# Refining a minibinder against cell division cycle protein 16

The binder covers a mostly helical surface of cell division cycle protein 16 homolog (isoform X2, from Bilateria), where nonpolar side chains lie among polar and acidic ones. The target sequence used here may be just one domain of the protein.

Target: MFQVTVDKWEPLLNNLGHVCRKLKKYAEALDYHRQALVLIPQNASTYSAIGYIHSLMGNFENAVDYFHTALGLRRDDTFSVTMLGHCIEMYIGDSEAYIGNLK

Starting minibinder, 82 residues: EDFETAKNVLKTFRERGSPRVALFYALLMARKLIRGGKLSVKELVRLVKRDFTPEEVKALERAVERGDVEEVARIILKKVKE

This is the structural model for those sequences.
């Protein structure tokens, strides 16, 4: 009974996230996708959607984390691996700051 | 789990001809996983050593023995920038 309600609400929340992203309302989009994750925490597509929003915002470090999580849930996610590579390319020029923080 | 995911991602990047991306991805993941206690510097070197010459592998392994995480990162980053 509750599970049927979750199955209907989780896709709606993700679709609202996609609409908000297309309207460039990134904070709202993230909020909708995070609400979807509360309902179904293992949906790889939701992590990929969040990663994509972070990449559009220039938050490449966060984007890498979310795409990594998506790929842990769905190994063959071509979109996530392609976007992950793009986010990495954006970071390479600032790598010395990273090295100092490995400790 | 995160280790297996990292292995699969590295394999994919190498197959796509992007070893620089693979190495830098390894550094990014190592930063987060080592701080969380889920990956050792030794495991990081094991993930990336196939991209290095035998001489570079010896330097990496010596740095691991000394606990010199910064030297490990410098060697990897130097390879990324080549």
């Amino acid at each position: 009974m509750f599970q049927v309600t979750v199955d209907k609400w989780e896709p709606l929340l993700n679709n609202l996230g996609h609409v908000c992203r297309k309207l460039k309302k990134y904070a709202e989009a993230l909020d909708y996708h995070r609400q979807a994750l509360v309902l179904i925490p293992q949906n790889a597509s939701t992590y990929s959607a969040i990663g994509y929003i972070h990449s559009l915002m220039g938050n490449f470090e966060n984007a890498v984390d979310y795409f990594h999580t998506a790929l842990g849930l769905r190994r063959d996610d071509t979109f996530s691996v392609t976007m992950l590579g793009h986010c990495i390319e954006m970071y390479i020029g600032d790598s010395e700051a990273y090295i100092g923080n490995l400790k | 789990e995160d280790f297996e995911t990292a292995k699969n991602v590295l394999k994919t990047f190498r197959e796509r001809g992007s070893p620089r991306v693979a190495l830098f991805y390894a550094l990014l993941m190592a930063r987060k996983l080592i701080r969380g206690g889920k990956l050792s510097v030794k495991e990081l070197v094991r993930l990336v050593k196939r991209d290095f010459t035998p001489e570079e592998v010896k330097a990496l392994e010596r740095a691991v023995e000394r606990g010199d995480v910064e030297e490990v990162a410098r060697i990897i980053l130097k390879k990324v920038k080549e």

Every structure and every effect on binding described here is predicted by computation rather than measured. Each candidate is made from the baseline, the best design so far, and compared with it. Residues belong to the binder unless identified as the target's.

1. The first candidate combines Asp2Gln, Phe24Glu and Val69Tyr. Asp2 hydrogen-bonds to target His68, Val69 rests on target Leu102, and Phe24, in helix 2, covers a patch around target Ile88, Tyr91 and Ile92. The candidate ranks lower and is dropped. No reliable binding pose emerges; a charge facing that nonpolar patch is one plausible cause.

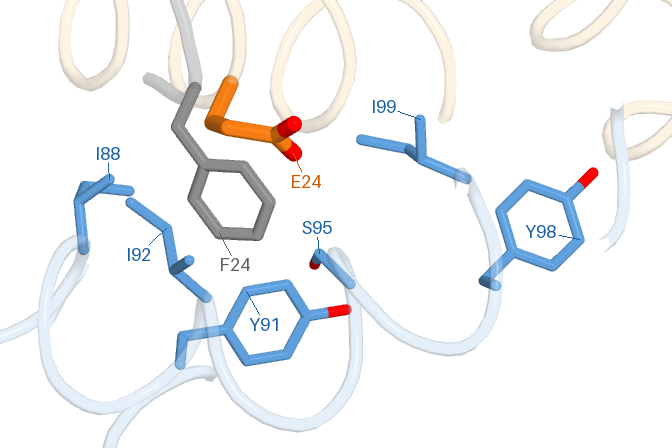
Phe24Glu, with the old side chain gray, the new one orange, and target residues including Ile88, Tyr91 and Ile92 blue. Here and below, any dashes link polar atoms that lie close in one sampled model; only those that persist from model to model count as bonds in the text.

2. Asn8Glu and Phe13Leu alter helix 1, where Asn8 meets target Arg75 and Phe13 covers target Val81, Leu84 and Gly85, while Phe24Tyr adds a hydroxyl over the nonpolar patch. Predicted affinity is about the same, so the baseline stays. Glu8 and Leu13 only graze their partners, but Tyr24 still lies against target Ile88, Tyr91 and Ile92, which may sustain the interface.

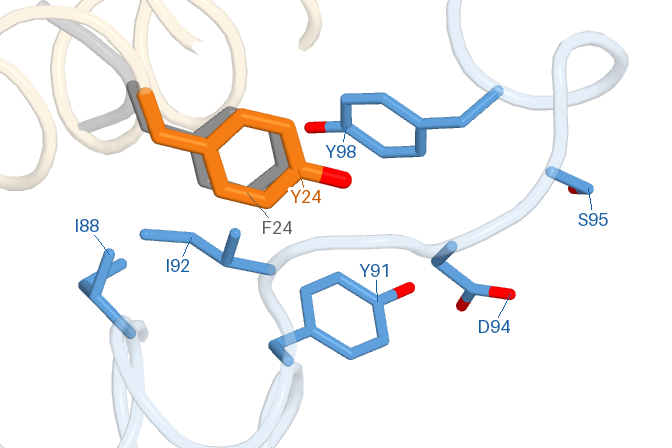
Phe24Tyr beside target Ile88, Tyr91, Ile92 and Tyr98.

3. Glu1Met, Leu27Phe and Leu44Phe come next. Leu27 brushes target Leu102, and the other two have no lasting contact. The calculation favors this candidate, which becomes the baseline. Met1 settles against target His68 and Phe27 against target Ile92, while Phe44 stays out of contact. Added nonpolar packing could explain the gain, though no single edit can be credited.

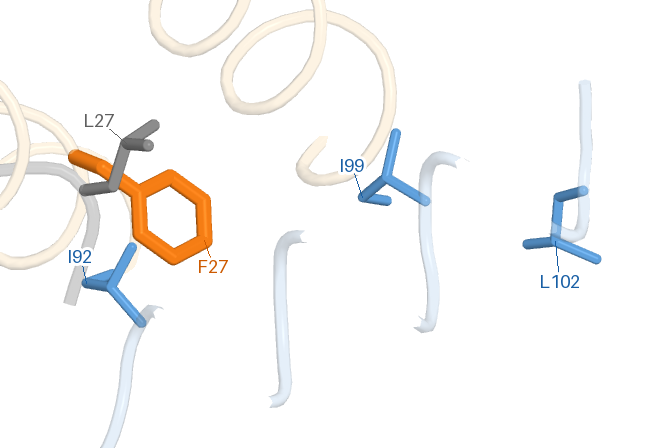
Leu27Phe with target Ile92, Ile99 and Leu102.

4. Val9Leu enlarges a residue now touching target Leu84, and Tyr25Phe removes the hydroxyl from a side chain that hydrogen-bonds to target His68 and leans on target Ile88. Predicted affinity decreases sharply, and neither edit is kept. The binder cannot be placed with confidence, so a lost hydrogen bond and crowding at position 9 both remain possible causes.

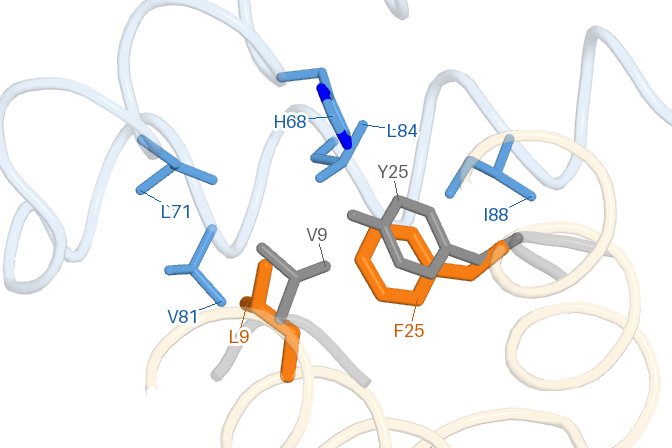
Tyr25Phe and Val9Leu near target His68, Leu84 and Ile88.

5. Val21Ser, Phe24Met and Phe27Tyr all fall in helix 2. Val21 contacts target Ile88 and Glu89, Phe24 target Ile88 and Ile92, and Phe27 target Ile92. The set is disfavored and left behind. Met24 and Tyr27 keep those partners, but Ser21 scarcely reaches target Glu89, and Arg31 loses its salt bridge to target Glu61. Thinner packing at position 21 may contribute.

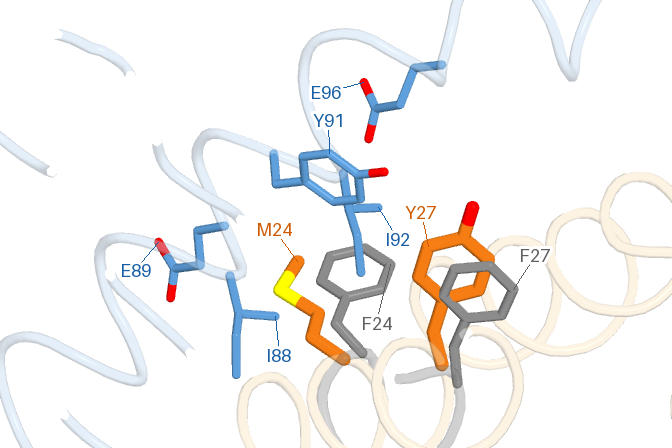
Phe24Met and Phe27Tyr with target Ile88, Glu89 and Ile92.

6. This candidate carries Thr12Leu, Arg16Glu and Ala73Leu. Thr12 sits on target Val81, Arg16 hydrogen-bonds to target Thr82, and Ala73 skims target Ile99. It ranks lower, leaving the baseline unchanged. Leu12 retains its contact, whereas Glu16 and Leu73 find no steady partner, making the lost hydrogen bond a likely cost.

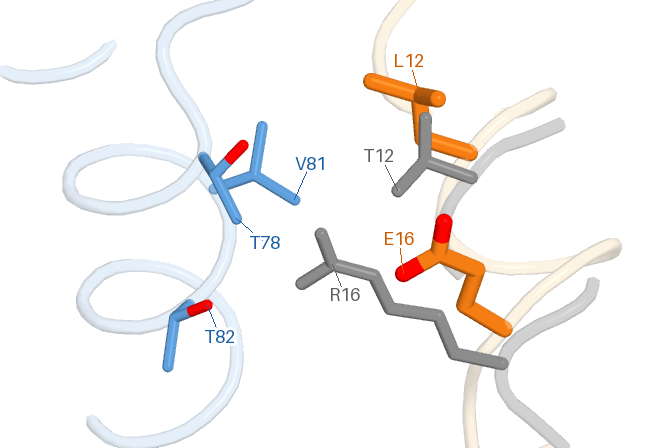
Thr12Leu and Arg16Glu beside target Thr78, Val81 and Thr82.

7. Thr12Ser and Phe24Val shrink the side chains over target Val81 and target Ile88 and Ile92, respectively, while Glu70Leu replaces one that grazes target Leu102. The calculation strongly disfavors the combination, which is discarded. There is no trustworthy pose to inspect, but valine may be too short to cover both isoleucines.

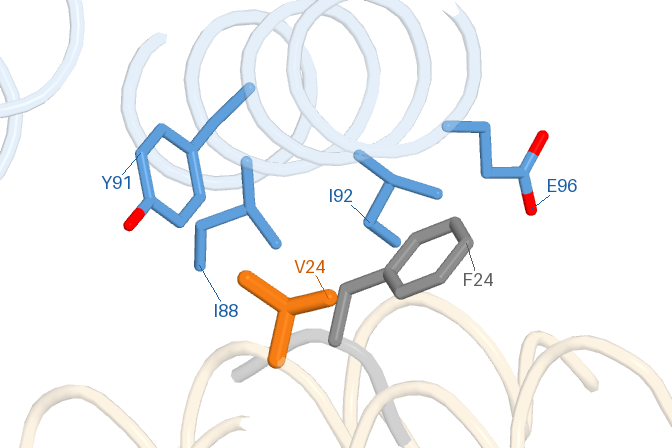
Phe24Val with target Ile88, Tyr91 and Ile92.

8. Thr5Asn changes a residue nestled against target Leu71 and Gly72, and Tyr25Phe removes the hydroxyl bonded to target His68. The pair ranks far lower and is dropped. Asn5 forms hydrogen bonds to target His68 but leaves target Leu71; Phe25 keeps its packing without the hydrogen bond. Two large losses sharing Tyr25Phe suggest that the hydroxyl matters, although neither isolates it.

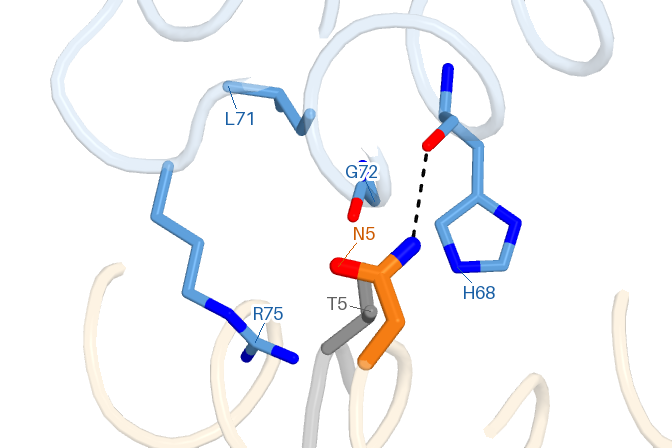
Thr5Asn near target His68, Leu71 and Gly72.

9. Arg20Trp replaces a residue salt-bridged to target Glu96, and Val21Asp one lying against target Ile88 and Glu89. Predicted affinity decreases greatly, so the baseline holds. No convincing complex is modelled. Removing a positive charge and adding a negative one probably suits this acidic stretch poorly.

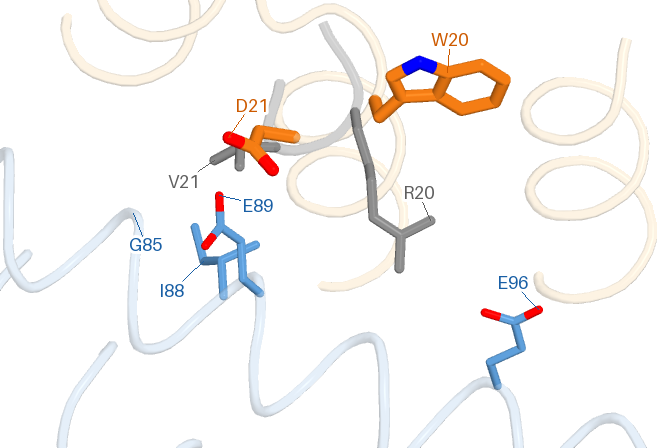
Val21Asp and Arg20Trp with target Ile88, Glu89 and Glu96.

10. Ser18Asn edits a loop residue with no steady partner, and Phe24Leu exchanges the ring over target Ile88 and Ile92 for an aliphatic chain. Predicted affinity increases, and both edits enter the baseline. Leu24 holds both isoleucines and adds target Glu89, which Asn18 lightly touches. Leu28 also reaches target Ile92, and Arg31 hydrogen-bonds to target Tyr98, so the pair may let helix 2 seat more snugly.

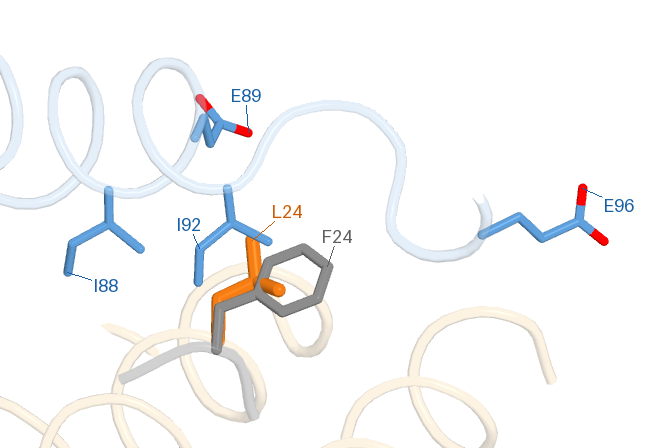
Phe24Leu beside target Ile88, Glu89 and Ile92.

11. Val21Tyr puts a ring where valine meets target Glu89, and Lys32Asn replaces the salt-bridge partner of target Asp65. The candidate is disfavored and set aside. Tyr21 shifts to target Gly85, Asn32 loses contact, and Arg16 no longer bonds to target Thr82. Both the missing charge pair and the added bulk could be responsible.

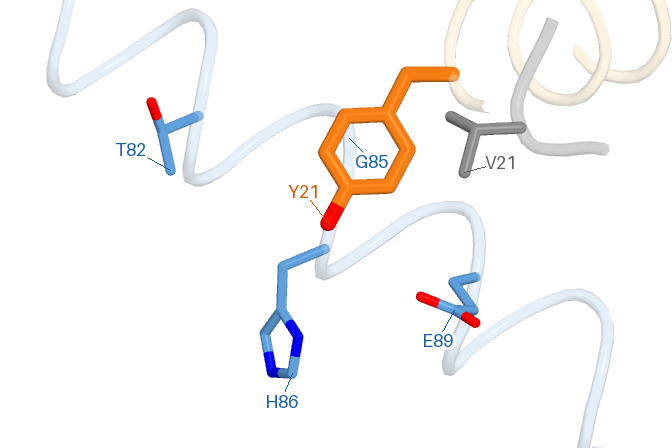
Val21Tyr with target Thr82, Gly85 and Glu89.

12. Ala22Ile enlarges a helix 2 residue with no stable target contact, while Phe27Leu restores the original residue where the ring now lies on target Tyr98. This candidate ranks higher and becomes the baseline. Leu27 contacts target Ile92, and Ile22 still has no target partner. These contacts do not explain the gain.

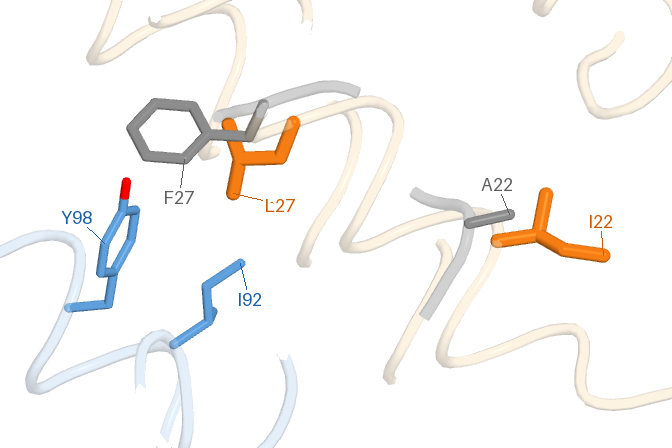
Phe27Leu and Ala22Ile with target Ile92 and Tyr98.

13. Arg31Met and Lys81Gln each remove a positive charge. Arg31 hydrogen-bonds to target Tyr98, and Lys81 only brushes target Glu96. The ranking hardly moves, and the edits are not adopted. Both new side chains make glancing contacts, suggesting that the hydrogen bond at this edge is dispensable.

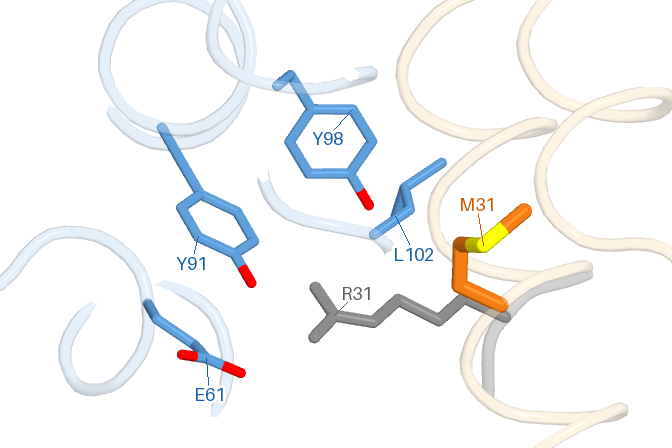
Arg31Met near target Glu61, Tyr91, Tyr98 and Leu102.

14. Leu24Phe and Leu28His introduce rings where Leu24 covers target Ile88, Glu89 and Ile92 and Leu28 meets target Ile88. Predicted affinity is essentially unchanged, so both leucines stay. Phe24 adds target Gly93, and His28 reaches target Val64 and hydrogen-bonds to target Tyr91. The cost of burying a polar ring may offset these additions.

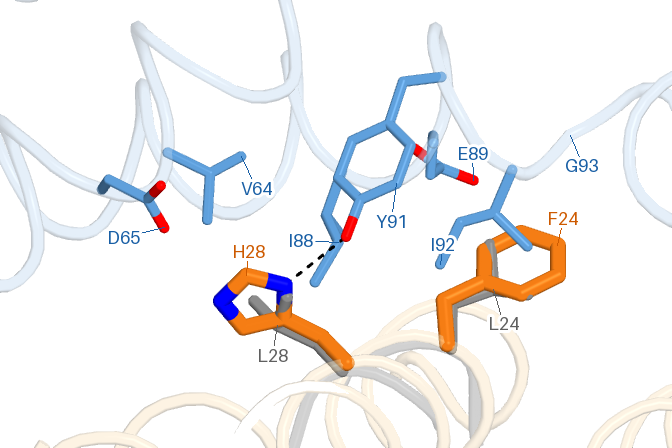
Leu24Phe and Leu28His with target Val64, Ile88, Tyr91 and Ile92.

15. Thr5Asp places a charge where threonine fits against target His68, Leu71 and Gly72, and Lys81Asn shortens the residue skimming target Glu96. The calculation disfavors the pair, and the baseline stands. Asp5 keeps only faint contact with target His68 and Gly72, and Asn81 grazes target Ser95. Lost packing at position 5 seems the likelier cause.

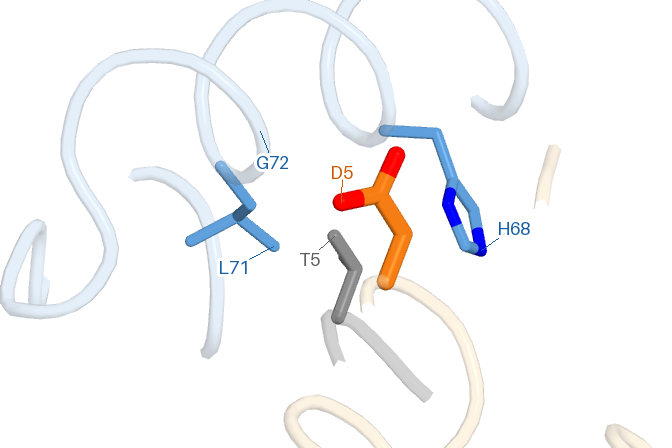
Thr5Asp beside target His68, Leu71 and Gly72.

16. Leu24Ile and Leu28Gln alter two leucines that share target Ile88, and Glu70Ile changes a residue loosely touching target Ile99, Leu102 and Lys103. The candidate ranks much lower and is discarded. Ile24 loses target Glu89, Gln28 moves to target Tyr91, and Ile70 remains peripheral. Phe13 and Leu27 lose packing too, hinting that altered branching or polarity unsettles the wider interface.

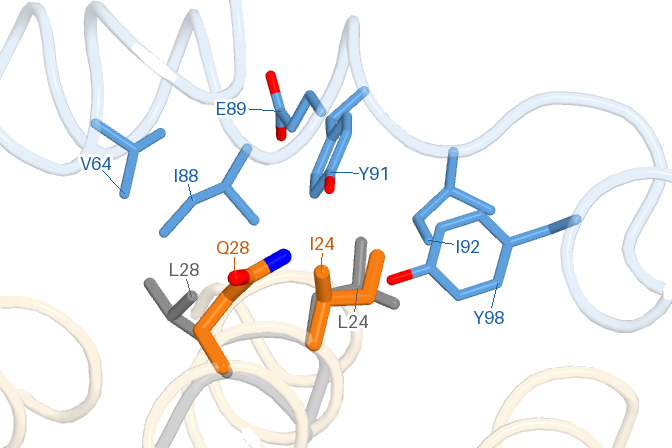
Leu24Ile and Leu28Gln with target Ile88, Glu89, Tyr91 and Ile92.

17. Phe13His changes the ring spanning target Val81, Leu84, Gly85 and Ile88, while Arg16Ser shortens the partner of target Thr82. Predicted affinity decreases, and neither edit survives. His13 hydrogen-bonds to the backbone of target Val81, and Ser16 makes no lasting contact. The new bond apparently cannot replace the lost packing and the arginine's reach.

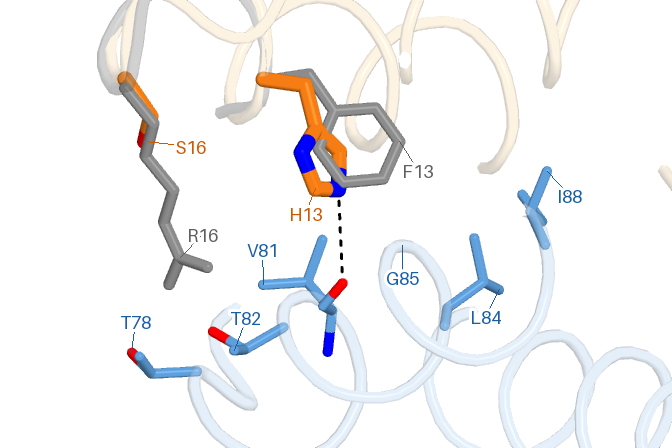
Phe13His and Arg16Ser near target Val81, Thr82, Leu84 and Ile88.

18. Phe13Leu replaces that same ring, and Val21Ile extends the side chain resting on target Glu89. The result ranks lower and is not retained. Ile21 gains target Gly85, but Leu13 merely skims target Val81, and Thr5 and Val9 lose contacts. Helix 1 may loosen, although candidate 2 tolerates Phe13Leu, so any cost seems to depend on the surrounding sequence.

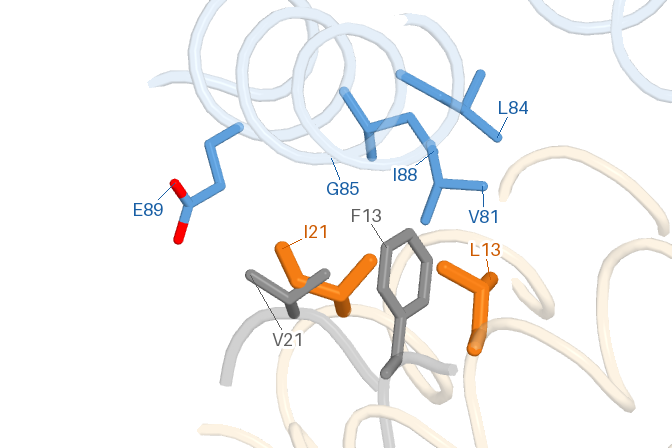
Phe13Leu and Val21Ile with target Val81, Gly85, Ile88 and Glu89.

The best design overall is candidate 12: MDFETAKNVLKTFRERGNPRVILLYALLMARKLIRGGKLSVKEFVRLVKRDFTPEEVKALERAVERGDVEEVARIILKKVKE

It carries Glu1Met, Ser18Asn, Ala22Ile, Phe24Leu and Leu44Phe, with position 27 back at leucine. It ranks far higher than the start, and its interface is predicted with confidence.

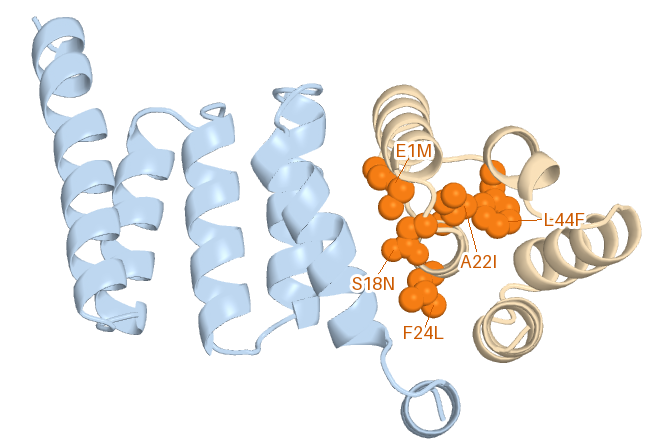
The final complex, with the target pale blue, the binder pale orange, and side chains that differ from the start as orange spheres.

The predictions favor a nonpolar center built from helices 1 and 2: Phe13 across target Val81, Leu84, Gly85 and Ile88, a compact Val21 against target Glu89, and leucines at 24, 27 and 28 over target Ile88 and Ile92. Position 24 also accommodates aromatic rings. Around this center, they favor Thr5 against target Leu71 and Gly72, hydrogen bonds from Tyr25 to target His68 and from Arg16 to target Thr82, and positive charges at 20 and 32 facing target Glu89 and Asp65.

Because the edits come in groups, individual preferences remain inferences. The calculations argue against removing the Tyr25 hydroxyl, shortening Arg16, replacing Thr5 or Val21, putting valine or isoleucine at 24, and bringing acidic side chains into the center of the interface.